The target is the Transposase IS204/IS1001/IS1096/IS1165 DDE domain-containing protein, or possibly one domain of it.

Target sequence: MKYREFVKWCNERACDGCWGMLEAMICIWVLEEVRKAPFWRREKVWREQYENDVVNQIVEPTNQKIKELCGMRNGGKR

Starting nanobody, numbered sequentially along the chain: QVQLVESGGGLVQAGGSLRLSCTASGYSISSFIVAWYRQAPGKERELVAAISDEGIIDYADSVKGRFTISRDNTKNTVSLQMDSLKPEDTAVYYCNADDVSSSSPRGAEFWGQGTQVTVSS

Modelled complex:
């Protein structure tokens, strides 16, 4: 997952509110930490320091919860 | 596979000019953030100039006003125009590219082999 994709993902979650409060606080902190780097280092900083943990512990589980919620809504429709 | 090729290095007298070029083969450079680094003997590699895919530019303080980075996506090239060269600019210059596109099939960061720039007094 590229850093720019993570930024876009975070904006989507901020707009739809489909993340936990702790996950939101961690993601916002990571965005701020990566932004401390110059623009030409941000993908590298993200990839080396944050990507694996954030994707595995936050992005993937959140996406799975969103998928389950949509399935429950669709299954409840007439 | 992406290959970065630097060209335009050489020997030049102080006050002279050189134009370095970085060309990517195999992929469009339009989705890359491209930076020039340099490394003089006994020193750490340092940023010289960087240009984003959107055209945002940054320079090291030591080269501001003398060096100009530019991008030409139709030629798949990023260039570094170096004017008013000084002996302290002597180094191996490296092109670095980091792909920011989600559609990139291979790797994220690429380095050229480097080109020598030597500025004589």

Every structure here, and every gain, loss or lack of effect, is estimated by computation rather than measured.

We begin with the starting nanobody as the reference and make Ile57Gly/Ser101Asp/Glu109Asn. Ile57 in CDR2 grazes the target's Phe39, while in CDR3 Ser101 grazes its Lys2 and Glu109 forms a salt bridge with its Lys44. Predicted affinity is much lower, and no reliable pose emerges. Losing the charge at 109 is a plausible cause, though the glycine could also loosen CDR2.

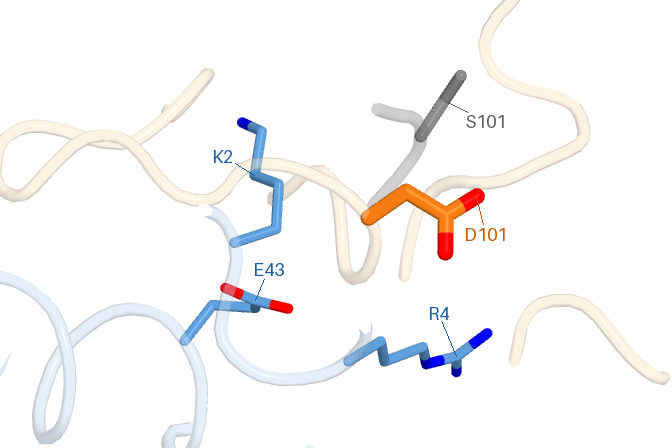
Ser101Asp is laid onto the reference pose near target Lys2, Arg4 and Glu43, with the old side chain gray, the new one orange and target residues blue. Each close-up shows one of several predicted models, with close polar atoms joined by dashes; the description keeps to bonds found in a majority of the models.

Next comes Ile57Leu/Val100Thr/Ser102Thr. Besides the light contact at 57, this involves two CDR3 residues: Val100 rests against the target's Arg4 and Glu43, and Ser102 against its Glu5. The combination is predicted to be deleterious. Each swap is chemically modest, and with the binding mode uncertain, the contacts offer no explanation.

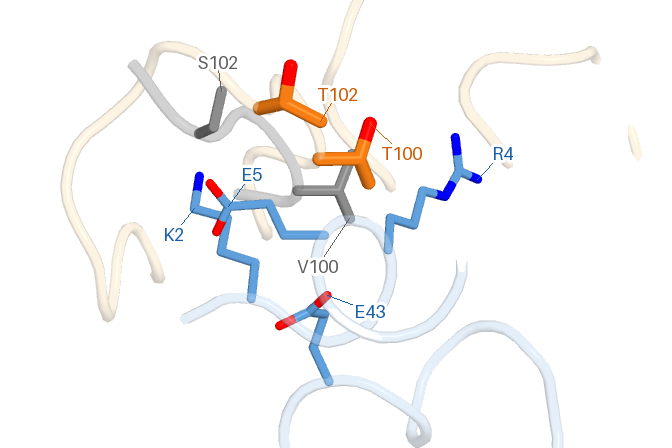
Val100Thr and Ser102Thr are shown with target Lys2, Arg4, Glu5 and Glu43.

Now consider Ile56Arg/Asp58His/Glu109Asp. Both CDR2 residues lie against the target's Phe39, and Glu109 pairs with its Lys44. Predicted affinity is higher, and this candidate becomes the reference. Arg56 keeps the Phe39 contact, despite sitting near the target's like-charged Arg42. His58 touches both Phe39 and Trp40, although the binder's Tyr37 loses Trp40, and Asp109 bridges to both Lys44 and Arg47. A histidine ring may suit the aromatic pair better than a carboxylate does, but no single change can be credited yet.

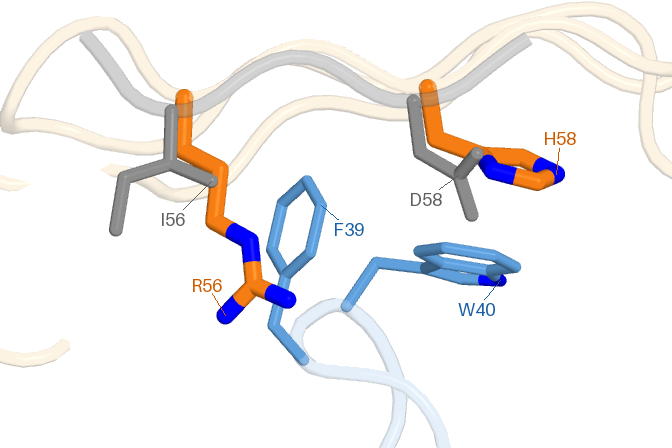
Asp58His and Ile56Arg appear beside target Phe39 and Trp40.

With Asp53Asn/Asp98Trp/Ser102Arg, we alter CDR2's salt bridge to the target's Arg4, CDR3's salt bridge to its Arg47, and the serine beside its Glu5. The set is predicted to be strongly deleterious, and its placement is unreliable. Removing acids and adding arginine probably makes a poor match for this basic surface.

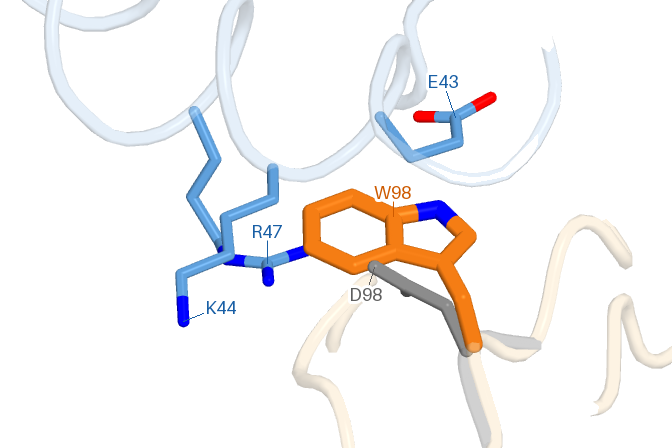
Asp98Trp is overlaid on the reference pose, with target Glu43, Lys44 and Arg47.

The candidate Ser52Phe/Asp98Gly/Ser102Asp changes a CDR2 serine lying against the target's Phe39, along with the partners of its Arg47 and Glu5. Here predicted affinity falls far below the reference, with no dependable pose. Phenylalanine may crowd Phe39, glycine cannot form the salt bridge, and the new aspartate might repel Glu5.

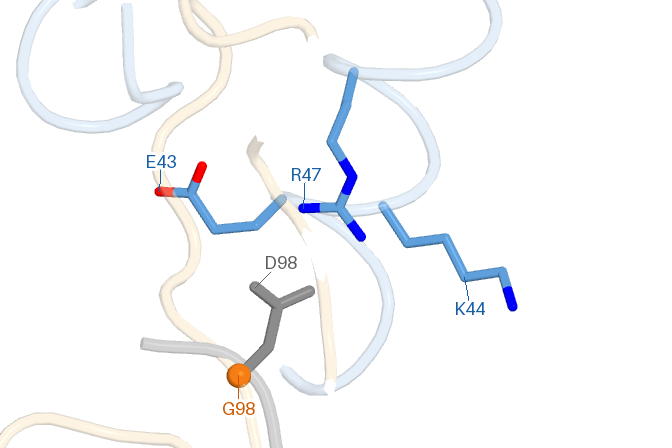
Asp98Gly is placed on the reference pose near target Glu43, Lys44 and Arg47.

Asp53Leu changes only the residue paired with the target's Arg4. It is predicted to be highly deleterious. The complex cannot be modelled with confidence, but the inference is fairly direct: leucine offers arginine neither a countercharge nor a hydrogen bond, so the acid at 53 appears important.

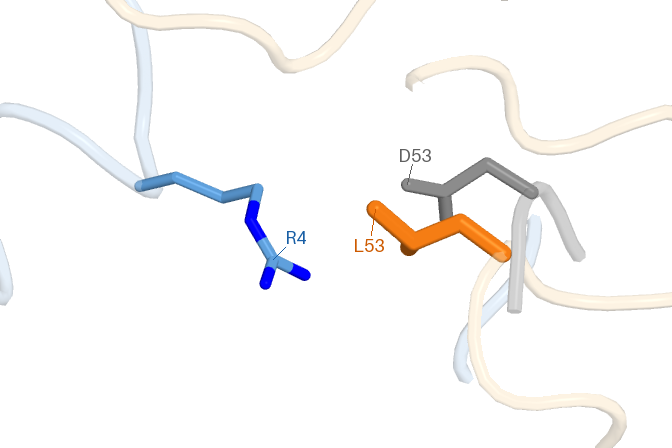
Asp53Leu is drawn with target Arg4.

What about Asp109Glu, which restores the starting residue where aspartate bridges to the target's Lys44 and Arg47? The change is predicted to be neutral. Glu109 rests against Lys44 and keeps that salt bridge, while giving up Arg47. Either acid seems to serve, suggesting that the earlier gain came mainly from 56, 58 or both. The reference keeps aspartate.

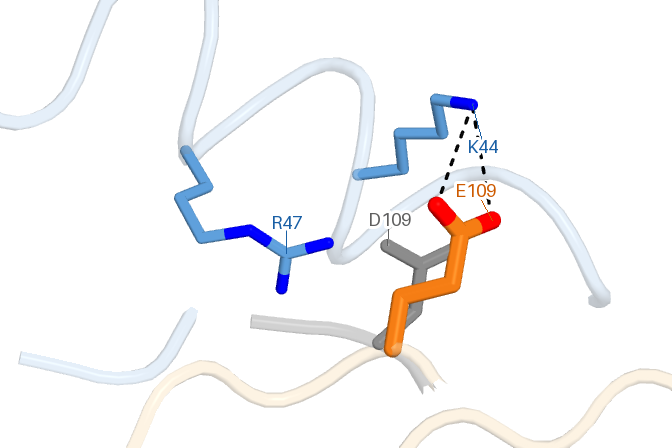
Asp109Glu is shown with target Lys44 and Arg47.

We now take Val100Thr alone, at the valine touching the target's Arg4 and Glu43. Predicted affinity is essentially unchanged, and valine stays. Threonine holds the Arg4 contact and loses Glu43, its similar branched shape apparently being enough. The earlier loss with this change therefore more likely involved Ile57Leu or Ser102Thr.

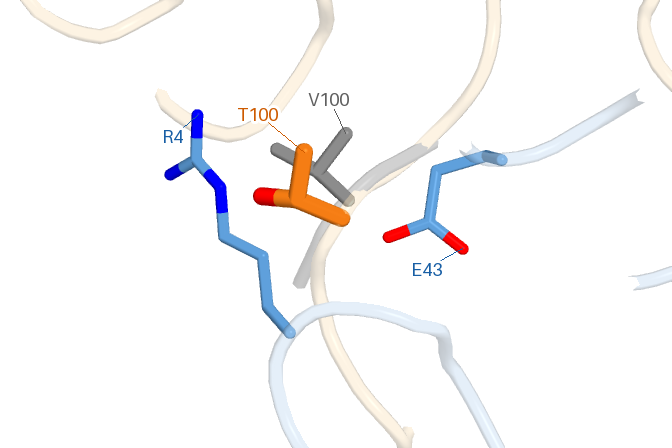
Val100Thr appears with target Arg4 and Glu43.

Asp98Tyr/Ser102Tyr/Ala108Gln lies wholly in CDR3. Asp98 pairs with the target's Arg47, Ala108 brushes that same arginine, and Ser102 meets its Glu5. The result is a much lower predicted affinity.

Tyr98 lies against the target's Glu43 and Lys44. Tyr102 touches its Met1, Lys2, Arg47 and Glu51, hydrogen bonding to Glu51 and the Met1 backbone, while Gln108 finds no lasting partner. Elsewhere, the binder's Ile33 gains target Glu43, and its Glu54 pairs with target Arg4. But its Ile33 and Ala50 leave Phe39, and its Asp99 loses a backbone hydrogen bond to Lys2. The new contacts seem not to repay these losses and the missing salt bridge at 98.

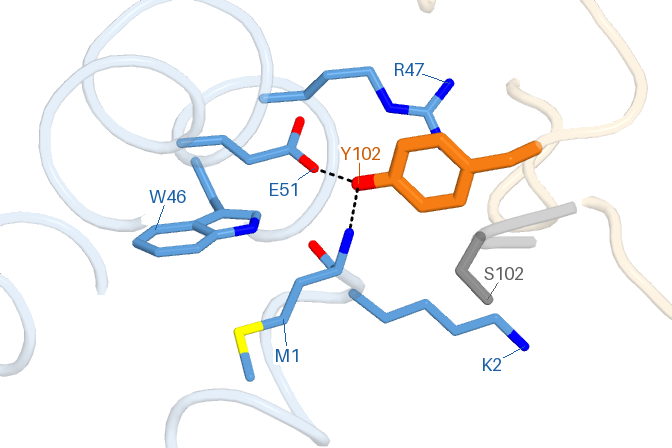
Ser102Tyr is shown with the old binder laid onto the new pose, among target Met1, Lys2, Trp46, Arg47 and Glu51.

In Ser52Arg/Arg106Lys, the serine sits against the target's Phe39, and the CDR3 arginine makes a backbone hydrogen bond with its Lys2. This pair is predicted to be very deleterious and yields no trustworthy pose. Lysine preserves the charge at 106, so I suspect the bulky new cation at 52, although the two are not separated.

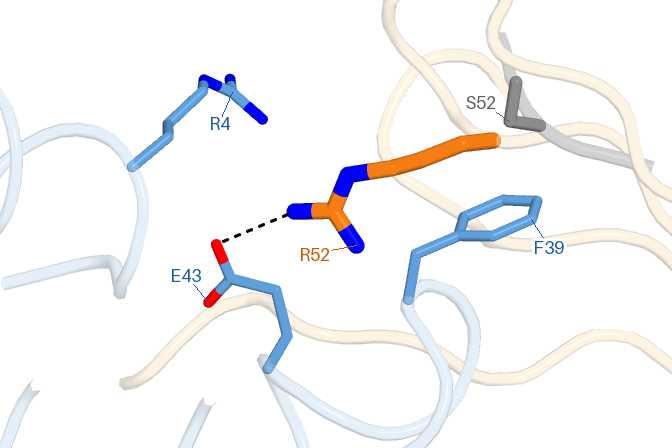
Ser52Arg is drawn with target Arg4, Phe39 and Glu43.

Turning to CDR1, Ile33Lys replaces a side chain nestled against the target's Phe39 and Trp40. Predicted affinity is far lower, and the pose becomes uncertain. The likely problem is a positive charge forced into a hydrophobic contact with target arginines nearby.

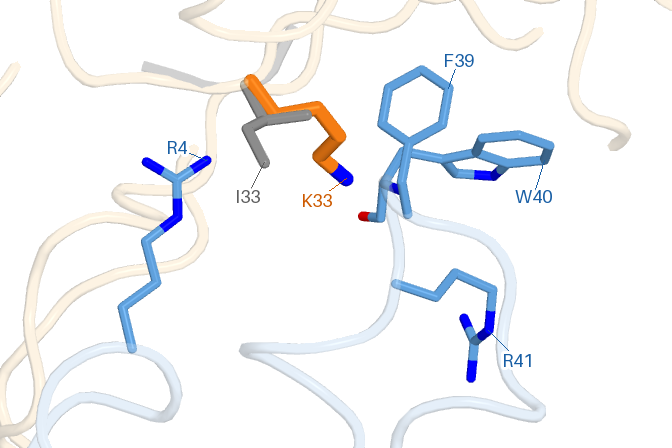
Ile33Lys is superimposed on the reference pose, with target Arg4, Phe39, Trp40 and Arg41.

Asp109Arg reverses the charge of the residue paired with the target's Lys44 and Arg47. It is predicted to be severely deleterious, leaving no convincing binding mode. Attraction presumably turns into repulsion, which fits the tolerance for glutamate and the loss in the candidate carrying asparagine here.

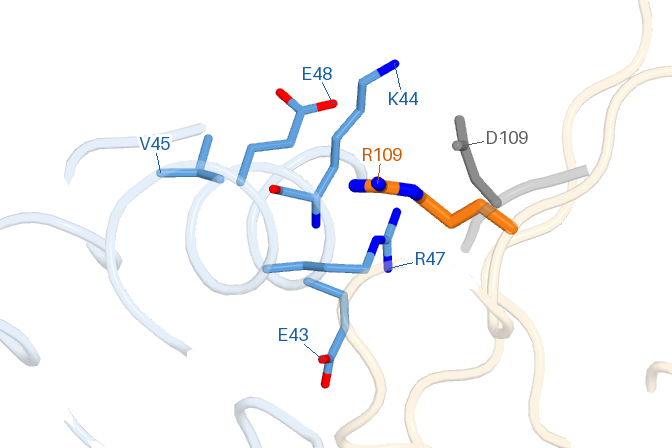
Asp109Arg is laid onto the reference pose beside target Glu43, Lys44, Val45, Arg47 and Glu48.

Next is Ala50Phe/Ser52Asp/Val100Ala. Ala50 in CDR2 touches the target's Phe39 and Trp40, Ser52 its Phe39, and Val100 its Arg4 and Glu43. We get a much lower predicted affinity and no settled pose. A ring at 50 may not fit, a charge at 52 may be poorly accommodated, and alanine at 100 offers less surface. Any of these could contribute.

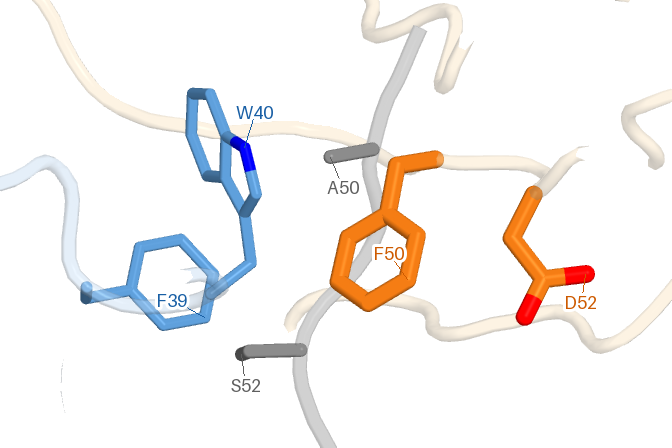
Ala50Phe and Ser52Asp are shown with target Phe39 and Trp40.

Ser101Gly removes a side chain from a residue that only skims the target's Lys2. This is predicted to be beneficial, and we carry it into the reference. Gly101 makes a backbone hydrogen bond with Lys2, while the binder's Ser102 leaves target Glu5. Glycine's conformational freedom may let the loop settle more favorably against the target's N-terminus.

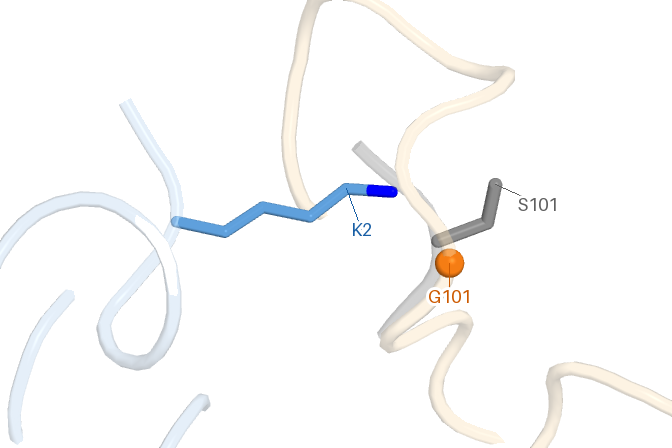
Ser101Gly appears next to target Lys2.

For Arg56Leu/Asp98Tyr, the old residues contact the target's Phe39 and Arg47, respectively. Predicted affinity ends up far lower, without a credible pose. Leucine would remove the possible repulsion from target Arg42, but any such relief is outweighed. Every candidate lacking Asp98 has fared badly, which points to its salt bridge, though it is never changed alone.

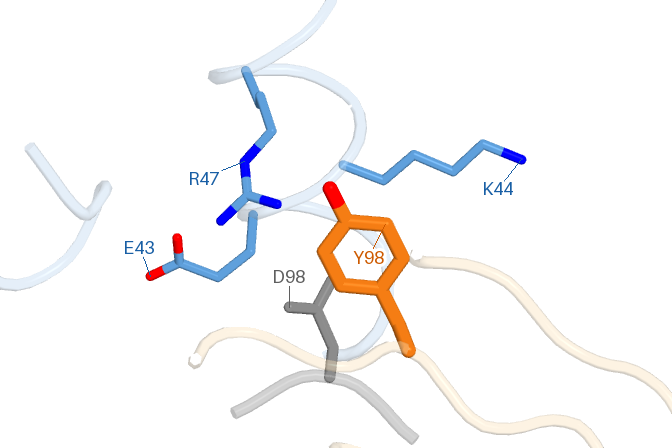
Asp98Tyr is drawn with target Glu43, Lys44 and Arg47.

Ala35Tyr/Ala108Asp replaces a CDR1 alanine against the target's Trp40 and the alanine just reaching its Arg47. Together they are predicted to be strongly deleterious, and the binder cannot be placed reliably. Tyrosine may fill the space that Trp40 needs, though the aspartate could also disturb CDR3.

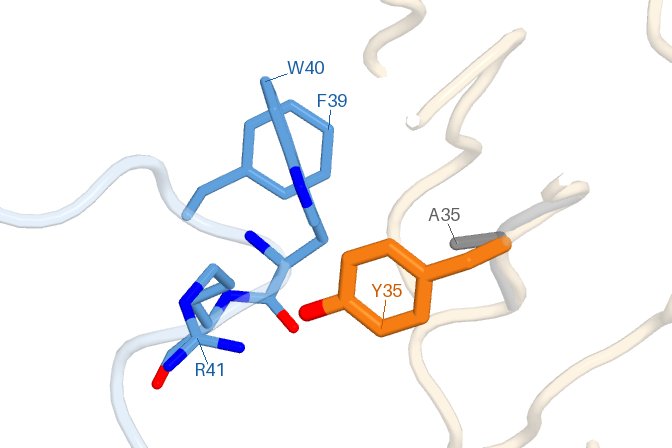
Ala35Tyr is overlaid on the reference pose near target Phe39, Trp40 and Arg41.

Arg56Tyr singles out the arginine lying on the target's Phe39, close to its Arg42. Predicted affinity is lower. Tyr56 makes only glancing contact with Phe39. Arginine's long, flexible side chain may fit along that ring well enough to outweigh the nearby like charge.

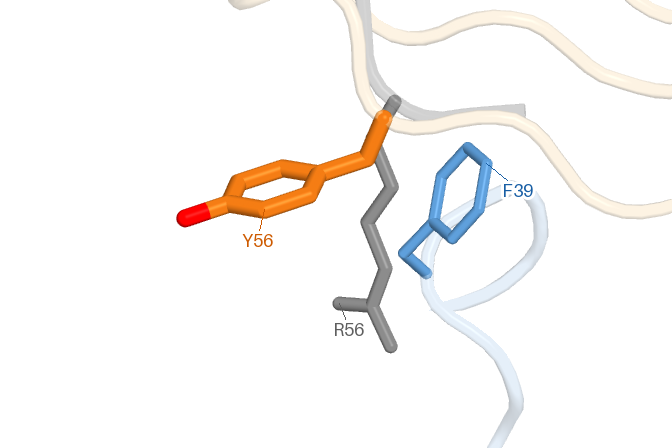
Arg56Tyr is shown beside target Phe39.

In Ile33Val/Pro105Tyr, the isoleucine contacts the target's Phe39 and Trp40, while the CDR3 proline has no lasting partner. Predicted affinity is higher, making this the reference. Val33 retains both aromatic contacts, and Tyr105 forms a backbone hydrogen bond with target Lys2. The binder's Gly101 loses its own bond to Lys2, and its Asp98 gains contact with target Glu43. Valine stays hydrophobic where lysine did not, and replacing proline may free the loop to rearrange, but their contributions cannot be separated.

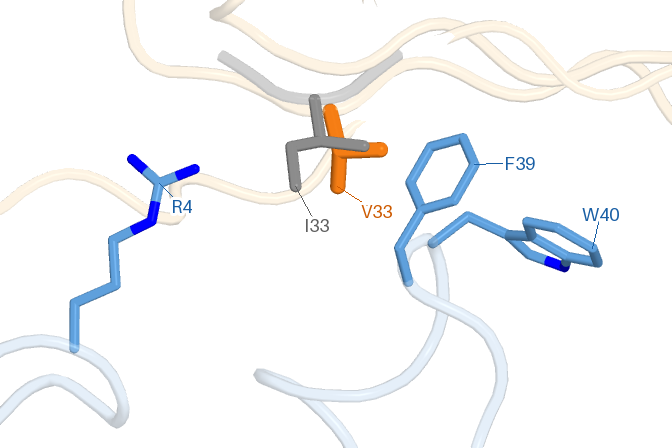
Ile33Val is drawn with target Arg4, Phe39 and Trp40.

That candidate is the best overall, carrying Ile33Val/Ile56Arg/Asp58His/Ser101Gly/Pro105Tyr/Glu109Asp. Its predicted affinity is much higher than that of the starting nanobody, with moderate confidence in the modelled interface.

Final sequence: QVQLVESGGGLVQAGGSLRLSCTASGYSISSFVVAWYRQAPGKERELVAAISDEGRIHYADSVKGRFTISRDNTKNTVSLQMDSLKPEDTAVYYCNADDVGSSSYRGADFWGQGTQVTVSS

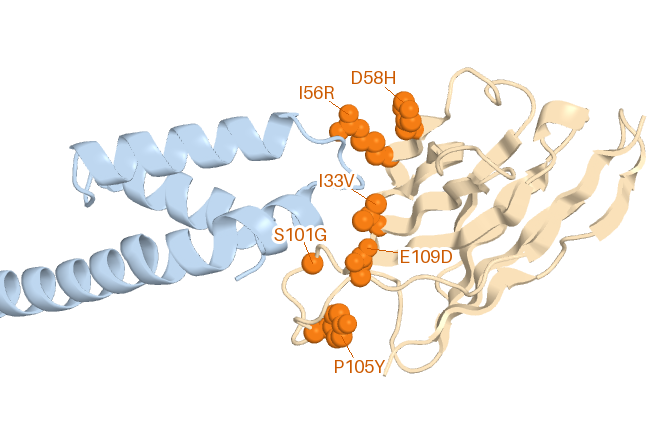
The whole final complex shows the target in pale blue and the binder in pale orange, with side chains that differ from the start as orange spheres.

So what does this target want from a binder? The predictions favor a close, largely uncharged seat for its Phe39 and Trp40. On the binder, that means valine or isoleucine at 33, small residues at 35, 50 and 52, and the framework's Leu47, bordered by Arg56 and His58. The case for small residues rests on combined changes, so it is less certain.

Around that seat, the predictions favor binder acids facing the target's basic residues: Asp53 for Arg4, Asp98 for Arg47, Asp99 for Lys2, and aspartate or glutamate at 109 for Lys44. Asp53 and the acid at 109 have the most direct support, while Asp99 is untested. In CDR3, they also favor valine or threonine at 100, glycine at 101 and, together with Val33, tyrosine at 105, in a loop that makes backbone hydrogen bonds with the target's Lys2.

They argue against removing or reversing those negative charges, putting lysine at 33 or tyrosine at 56, crowding the aromatic pair, and gaining peripheral contacts at the expense of Phe39 and the existing salt bridges.